# Side-chain changes in a nanobody directed at an REase AHJR-like domain

The site on the REase AHJR-like domain-containing protein from a Syntrophomonadaceae bacterium posed a mixed chemical problem. It placed a helix bearing aromatic side chains beside strands and loops rich in charged groups. A binder covering such a surface must bury nonpolar atoms while providing partners for polar groups that lose their water.

Target sequence: MTGFVYYTILCRMIKKYQSQGYEIVTGKHPDYPDDIDHLLHSYRPDLVAHRNGSYLICDVETVETIDMNETIKHWELISNSKYSLDVALPINCYEHARSVAQKHQIQVLNWWKVLI

Starting nanobody (VHH) sequence: DVQLVESGGGSVQAGGSLRLSCAASGKTDSLNEMGWFRQAPGKEREGVAAGSRTGGITYYADSVKGRFTVSLDNAENTVYLQMNSLKPEDTALYYCAAIRKRKGSKYPRSFEGYWGQGTQVTVSS

Predicted complex (target, then binder):
């Protein structure tokens, strides 16, 4: 049920960021703009939030995606950019994801652990 | 593209039952998952129940386990939600969702989600 879990986490993060005063700039969600100015060229983030001149990019991960090379490349791309990286994922895979990020020296601003 | 048509919403008293239906039309042959989300006023849209078209796998939110049953009719591209023992807390707009997995990737960013307009379920005390 990877797709269903992905959208469950995405919906929760949209509300979480809005409750913190962020505006949702773009996201893979029908109520928000899909693609504005290709912020990271050909990479389309799962969710982009903005507050007071600062942008956050939140990548939504699942158990199936954390070990994938594509995931690591996306994290590296964002963490080496001018944008901050948040990662949202099911709580049961947090320890593993943190270990992967440490191994690859990825700077994650916030880890959002979601109970599924 | 994919169009989703929901039906079956309505008003019932606590303890009652309702059955929601959602038929998918259009390019449905590559849909992998179908299910239901709900949103009450002032709350997050939350996943309720979903099923896989290929594996008989189902998902239920803890708050609905034992009371709700999701089922898929792959021949009719239709997902159902049987809701029993309804509580006032189940009052929400219920959205059908269908999810296509893009070819050749398990990566989540390869998913395409389609959503219905929602059907209202109201459970009174």
């Amino acid at each position: 049920m990877t797709g269903f879990v992905y959208y469950t986490i995405l919906c929760r993060m949209i509300k979480k960021y809005q409750s913190q005063g962020y505006e949702i700039v773009t996201g893979k969600h029908p109520d928000y703009p899909d693609d504005i100015d290709h912020l990271l060229h050909s990479y389309r983030p799962d969710l982009v939030a903005h507050r007071n001149g600062s942008y956050l990019i939140c990548d939504v991960e699942t158990v199936e995606t954390i070990d994938m090379n594509e995931t690591i490349k996306h994290w590296e791309l964002i963490s080496n950019s001018k944008y901050s990286l948040d990662v949202a994922l099911p709580i049961n895979c947090y320890e593993h994801a943190r270990s992967v990020a440490q191994k690859h020296q990825i700077q994650v601003l916030n880890w959002w652990k979601v109970l599924i | 593209d994919v169009q989703l048509v929901e039906s079956g919403g309505g008003s019932v008293q606590a303890g009652g039952s309702l059955r929601l239906s959602c038929a998918a039309s259009g390019k449905t042959d590559s849909l992998n998952e179908m299910g239901w989300f709900r949103q009450a006023p002032g709350k997050e849209r939350e996943g309720v129940a979903a099923g896989s078209r290929t594996g008989g796998i189902t998902y239920y939110a803890d708050s609905v386990k034992g009371r709700f049953t999701v089922s898929l009719d792959n021949a009719e591209n239709t997902v159902y939600l049987q809701m029993n023992s309804l509580k006032p807390e189940d009052t929400a707009l219920y959205y059908c969702a269908a999810i296509r997995k893009r070819k050749g990737s398990k990566y989540p960013r390869s998913f395409e989600g389609y959503w219905g307009q929602g059907t209202q379920v109201t459970v009174s005390s």

None of these binders was made or assayed, and all structures and binding effects were computed. Numbering is sequential along each chain and follows no antibody scheme. All changes were in the binder, and each design was compared with the best one so far, called the reference.

## Gly51 to Tyr and Glu112 to Tyr

Gly51 in CDR2 grazed target Met1, and Glu112 in CDR3 grazed target Tyr7. Changing both to Tyr was evaluated for its effect on binding, and the prediction was unfavorable.

Neither tyrosine found a lasting partner. Binder Tyr59 gained contact with target Met1, while binder Phe111 lost target Thr2. The added bulk may have disturbed neighboring side chains without contributing packing of its own.

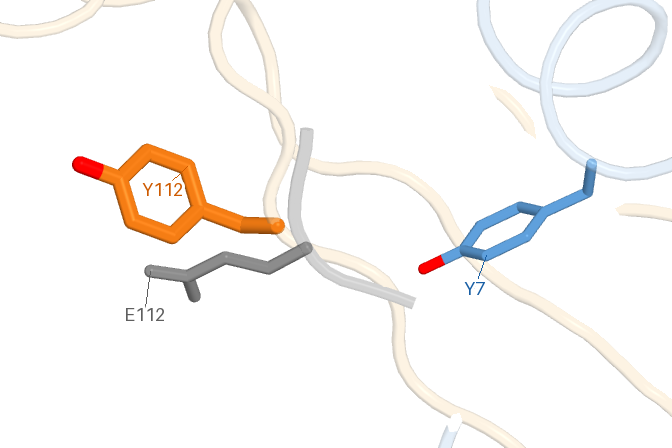
Glu112 to Tyr beside target Tyr7, with the old side chain in gray, the new one in orange and the target in blue. The close-ups each come from a single predicted structure, whose polar contacts are dashed; the text follows the consensus of the predictions, so the two can differ.

## Glu33 to Leu and Tyr107 to Trp

Glu33 in CDR1 lay against target Met1 and hydrogen-bonded to the backbone of target Thr2, Gly3 and Phe4. Tyr107 in CDR3 contacted target Met68, Glu70 and His74, with a hydrogen bond to the histidine. Changing them to Leu and Trp, respectively, was predicted to be strongly unfavorable for binding.

The variant could not be placed reliably on the target. A carboxylate suits the free backbone NH groups at the start of a helix, and leucine cannot accept their hydrogen bonds. That loss was a plausible cause, although this design did not separate the changes.

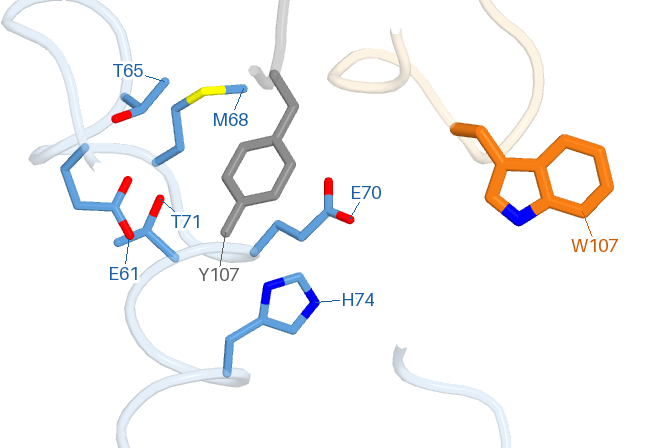
Tyr107 to Trp, with the variant laid onto the reference pose near target Glu61, Thr65, Met68, Glu70, Thr71 and His74.

## Tyr107 to Asn and Pro108 to Met

This design changed Tyr107, the partner of target His74, to Asn, and Pro108, which rested on target Thr65, to Met. Against the reference, predicted binding was about equivalent, and the starting design was retained.

Asn107 only brushed target Arg44, and Met108 only brushed target Lys28. The original contacts disappeared at little apparent cost, suggesting that this stretch of CDR3 had been loosely held.

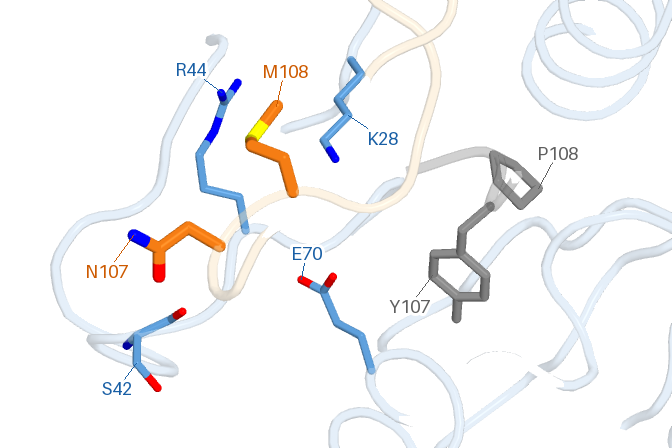
Tyr107 to Asn and Pro108 to Met near target Lys28, Ser42, Arg44 and Glu70, with the old binder laid onto the new pose.

## Gly51 to Ala and Phe111 to Trp

Gly51 lay at the margin of target Met1, while Phe111 in CDR3 covered target Thr2 and Gly3. For the variant with Ala and Trp at these positions, the computed verdict was a roughly equivalent binder.

Ala51 kept the marginal contact, and Trp111 rested on target Thr2 alone. A methyl group at position 51 and a larger ring at 111 appeared tolerable together.

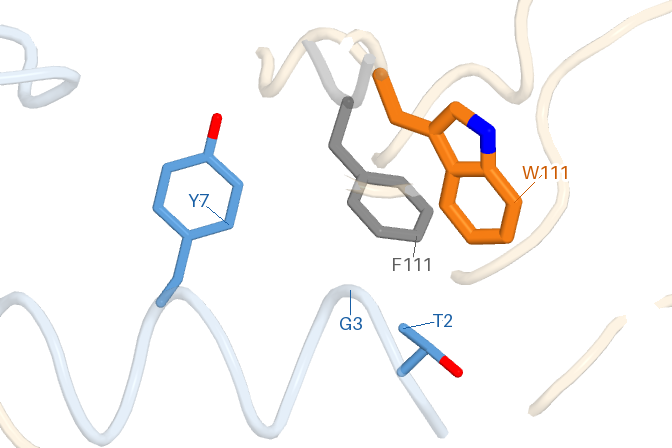
Phe111 to Trp beside target Thr2, Gly3 and Tyr7.

## Ser52 to Asn and Tyr107 to Leu

Ser52 in CDR2 lightly touched target Met1, and Tyr107 met target Met68, Glu70 and His74. Their replacement by Asn and Leu was assessed, and the predicted effect on binding was unfavorable.

Asn52 had no persistent contact, and Leu107 only skimmed target Glu70. Binder Glu33 and Ile57 both lost their packing against target Met1, although Glu33 gained some against target Phe4. Since losing Tyr107 had been tolerated earlier, the disturbance around the methionine seemed the likelier cause.

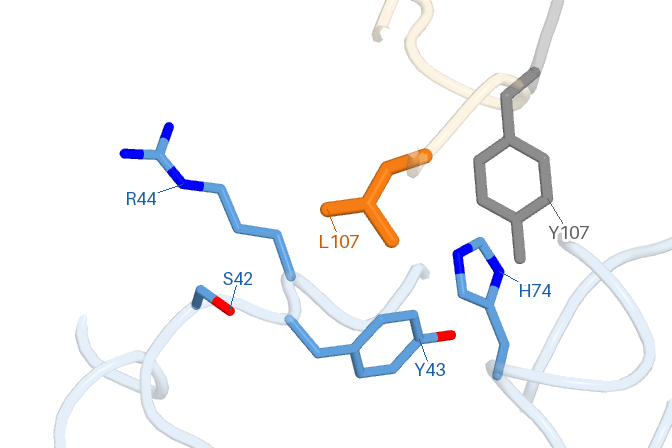
Tyr107 to Leu near target Ser42, Tyr43, Arg44 and His74, with the old binder laid onto the new pose.

## Arg109 to Asn and Phe111 to Trp

Arg109 in CDR3 formed salt bridges with target Asp46, Asp59 and Glu61, and Phe111 lay over target Thr2 and Gly3. Changing them to Asn and Trp was predicted to be about neutral for binding.

Asn109 contacted target Met68 instead of the acidic cluster, and Trp111 spread across target Thr2, Gly3 and Tyr6. The new packing may have offset the lost salt bridges, or those bridges may have been worth little after the cost of shedding water.

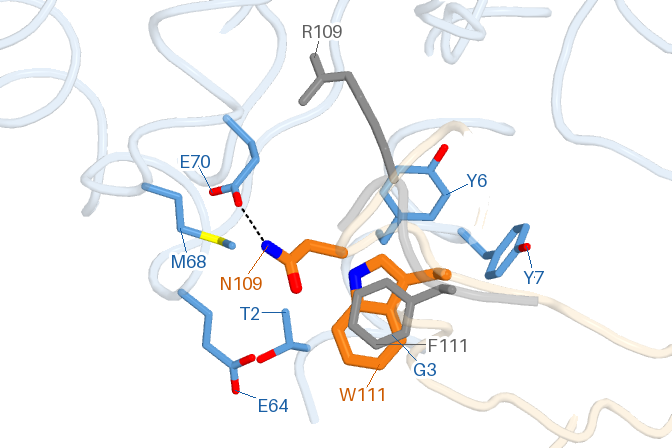
Arg109 to Asn and Phe111 to Trp near target Thr2, Gly3, Tyr6, Tyr7, Glu64, Met68 and Glu70, with the old binder laid onto the new pose.

## Ala50 to Phe and Phe111 to Met

Ala50 in CDR2, which sat against target Phe4, became Phe, and Phe111, over target Thr2 and Gly3, became Met. Relative to the reference, modelled binding was weaker.

Phe50 still met target Phe4, but the binder shifted, and Met111 reached target Tyr7, His29 and Pro30. Binder Arg102 gained a salt bridge to target Glu64, and binder Ser105 engaged target Met68 and Glu70. In exchange, binder Arg45 lost target Cys11, and binder Arg109 lost its bridges to target Asp46 and Glu61. A ring in the space of a methyl group may have forced the shift, though the methionine could also have contributed.

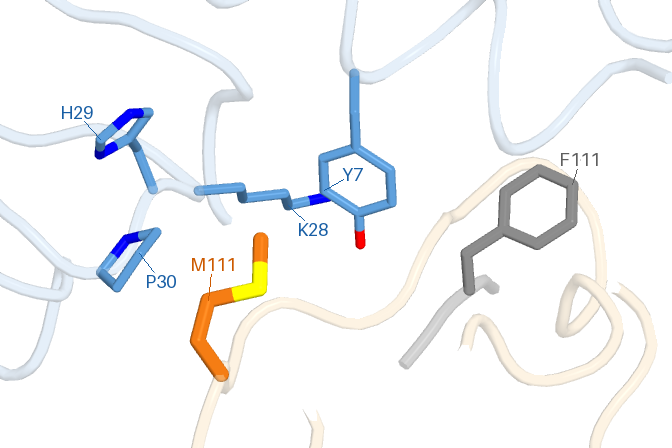
Phe111 to Met near target Tyr7, Lys28, His29 and Pro30, with the old binder laid onto the new pose.

## Ser52 to Gln and Gly113 to His

Ser52 grazed target Met1, and the backbone of Gly113 in CDR3 hydrogen-bonded to target Tyr7. Gln and His were evaluated at these positions, and the computed call on binding was unfavorable.

Gln52 settled against target Met1 and His113 against target Tyr7, but the tyrosine lost both the hydrogen bond and its contact with binder Ile99. The new packing may have displaced better interactions than it supplied.

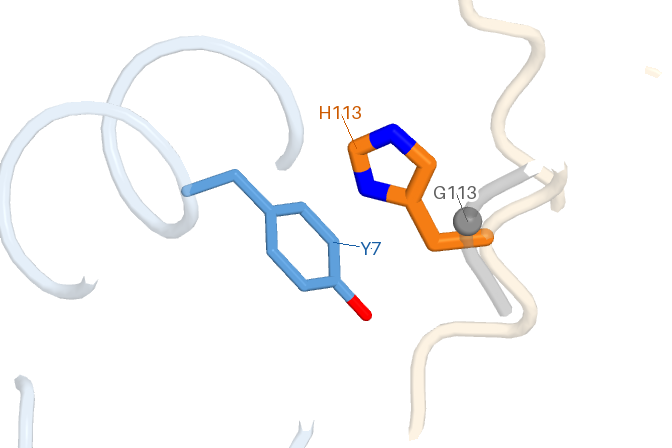
Gly113 to His beside target Tyr7.

## Gly51 to Asp and Ser52 to Trp

Gly51 and Ser52 each made only glancing contact with target Met1. Changing them to Asp and Trp was predicted to be unfavorable for binding.

Asp51 found no stable partner. Trp52 lay against target Met1, but binder Ile57 no longer did. The indole may merely have traded one contact for another, while the aspartate introduced a charge that the target did not compensate.

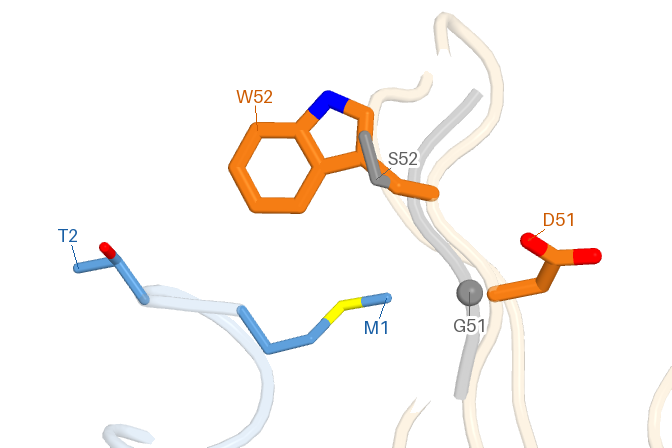
Ser52 to Trp and Gly51 to Asp beside target Met1 and Thr2.

## Glu33 to Tyr and Tyr59 to Ser

Glu33, which capped the target helix at Thr2, Gly3 and Phe4, became Tyr. Tyr59 in CDR2, which contacted target Phe4 and Ile116, became Ser. The predicted verdict on this variant was a severely impaired binder.

No dependable pose emerged, as with the earlier replacement of Glu33. This repetition pointed to the helix cap as an anchor, although removing the ring at position 59 may have added to the loss.

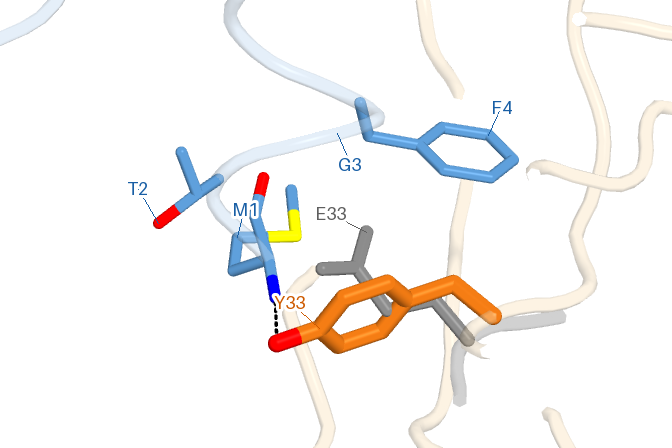
Glu33 to Tyr beside target Met1, Thr2, Gly3 and Phe4.

## Ile99 to Phe and Ser110 to Arg

In CDR3, Ile99, which lay against target Gly3, Phe4 and Tyr7, became Phe, and Ser110, which had no regular partner, became Arg. Compared with the reference, predicted binding was stronger. This design became the reference, and both changes were carried forward.

Phe99 met the same target residues, and Arg110 only grazed target Lys28. The hydrogen bond from binder Gly113 to target Tyr7 was lost. The ring may have better filled the space that the target's glycine left beside its aromatic residues, and the added positive charge may have suited the acidic surroundings. Neither effect was isolated.

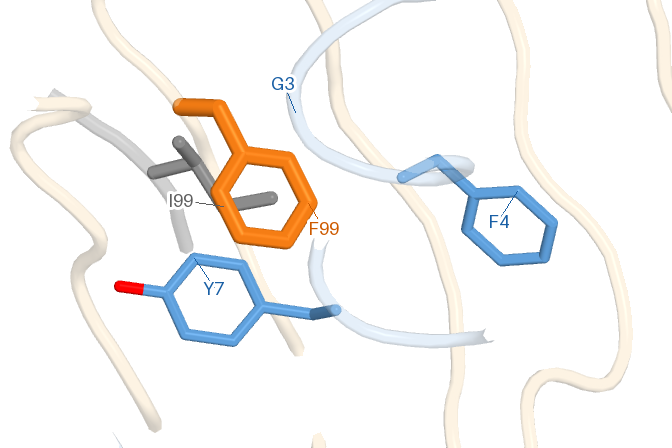
Ile99 to Phe beside target Gly3, Phe4 and Tyr7.

## Ala50 to Gly and Tyr59 to Leu

Ala50 touched target Phe4, and Tyr59 touched target Phe4 and Ile116. With Gly and Leu in their places, the computed verdict was an essentially equivalent binder, and the changes were not kept.

Gly50 only skimmed target Met1 and Phe4, whereas Leu59 packed against both. An aliphatic side chain at position 59 thus seemed able to cover this nonpolar patch, at least alongside glycine.

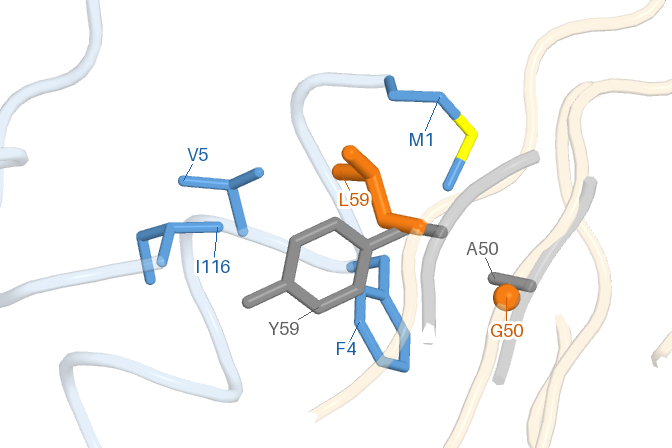
Tyr59 to Leu and Ala50 to Gly beside target Met1, Phe4, Val5 and Ile116.

## Lys101 to Ser and Pro108 to Arg

In the current reference, Lys101 in CDR3 brushed target Glu64, and Pro108 no longer had a consistent contact. Ser and Arg were evaluated at these positions, and the predicted effect on binding was about neutral, leaving the reference unchanged.

Ser101 made no lasting contact, while Arg108 lay against target Glu70 without a salt bridge. These peripheral contacts probably contributed little.

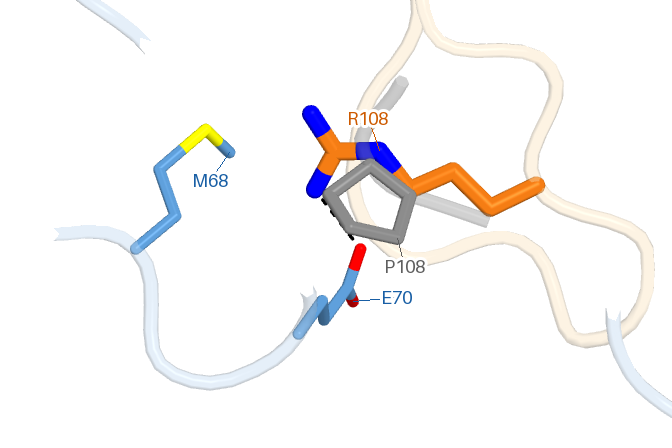
Pro108 to Arg near target Met68 and Glu70, with the old binder laid onto the new pose.

## Ser105 to Pro and Tyr107 to Trp

Ser105 in CDR3 lightly touched target Glu70, and Tyr107 had no persistent contact in this reference. Changing them to Pro and Trp was predicted to be favorable for binding, and both were carried into a new reference.

Trp107 packed against target Tyr43 and His74 and hydrogen-bonded to the histidine. Binder Gly113 regained its hydrogen bond to target Tyr7. Pro105 had no steady partner, but it may have stiffened the loop that presented the indole. Trp107 had also accompanied Glu33 to Leu, so this result supported the inference that the leucine caused that earlier loss.

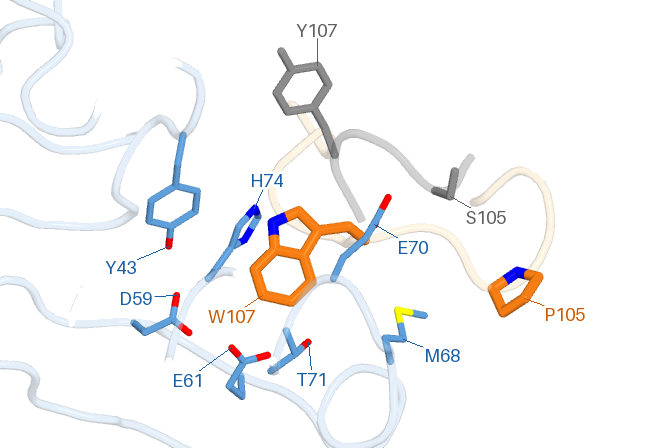
Tyr107 to Trp and Ser105 to Pro near target Tyr43, Asp59, Glu61, Met68, Glu70, Thr71 and His74, with the old binder laid onto the new pose.

## Ser52 to Phe and Arg109 to Gln

Ser52, at the edge of target Met1, became Phe, and Arg109, which bridged target Asp46, Asp59 and Glu61, became Gln. Against the reference, predicted binding was far weaker.

Phe52 rested on target Thr2, and Gln109 merely grazed target Lys28. Binder Glu33 gained packing against target Phe4 but lost its hydrogen bond to target Thr2, and binder Ile57 lost target Met1. Because Arg109 to Asn had been tolerated alongside Trp111, the missing salt bridges were an incomplete explanation. Crowding of the helix cap probably contributed.

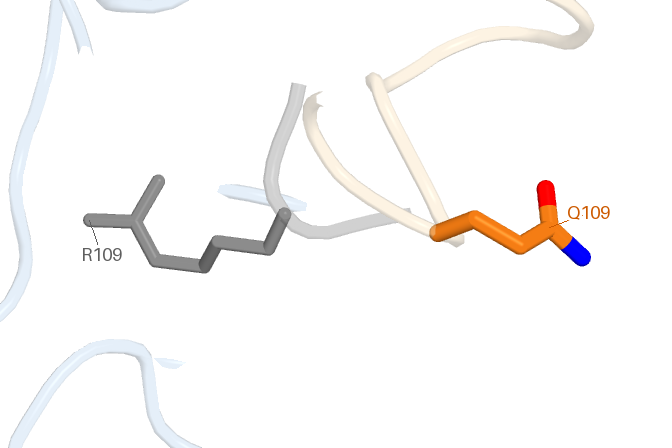
Arg109 to Gln, with the old binder laid onto the new pose and no target residue near enough to be drawn.

## The resulting design and the preferences of the site

The best design combined Ile99 to Phe, Ser105 to Pro, Tyr107 to Trp and Ser110 to Arg. It was predicted to bind better than the starting nanobody, and its interface was modelled with moderate confidence.

Final sequence: DVQLVESGGGSVQAGGSLRLSCAASGKTDSLNEMGWFRQAPGKEREGVAAGSRTGGITYYADSVKGRFTVSLDNAENTVYLQMNSLKPEDTALYYCAAFRKRKGPKWPRRFEGYWGQGTQVTVSS

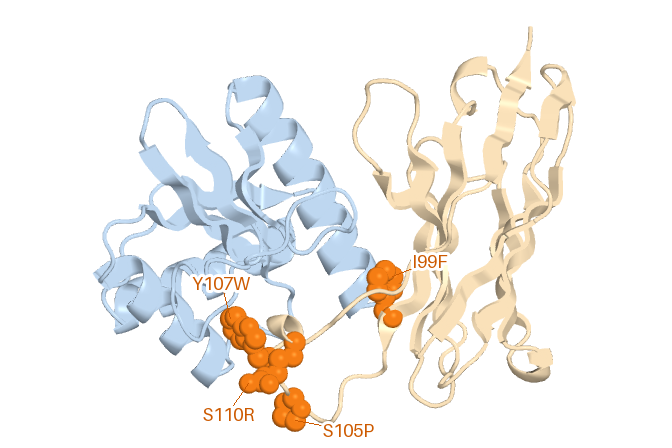
The final complex, with the target in pale blue, the binder in pale orange and the side chains that differ from the start as orange spheres.

Because all changes came in pairs, preferences at single positions remained inferences. The predictions most clearly favored a carboxylate at binder position 33 to cap the target's first helix, with nonpolar cover for target Gly3, Phe4 and Tyr7. Binder Phe37, Ala50, Tyr59, Phe99, Phe111 and Trp115 supplied that cover, and Leu59 and Trp111 were tolerated. The predictions also favored Trp107 against target Tyr43 and His74, accompanied by Pro105. Binder Arg109 matched the acidic cluster but was dispensable in one setting. Framework Glu44 and Arg45, never varied, added polar contacts with target His29, Asp31 and Tyr32.

Designs fared worse when they replaced binder Glu33, enlarged Ser52, put Tyr or Asp at position 51, or added a ring at position 50 or 113. Overall, the predictions favored an intact helix cap, small side chains at positions 50 to 52 and 113, and large aromatic side chains at positions 99 and 107.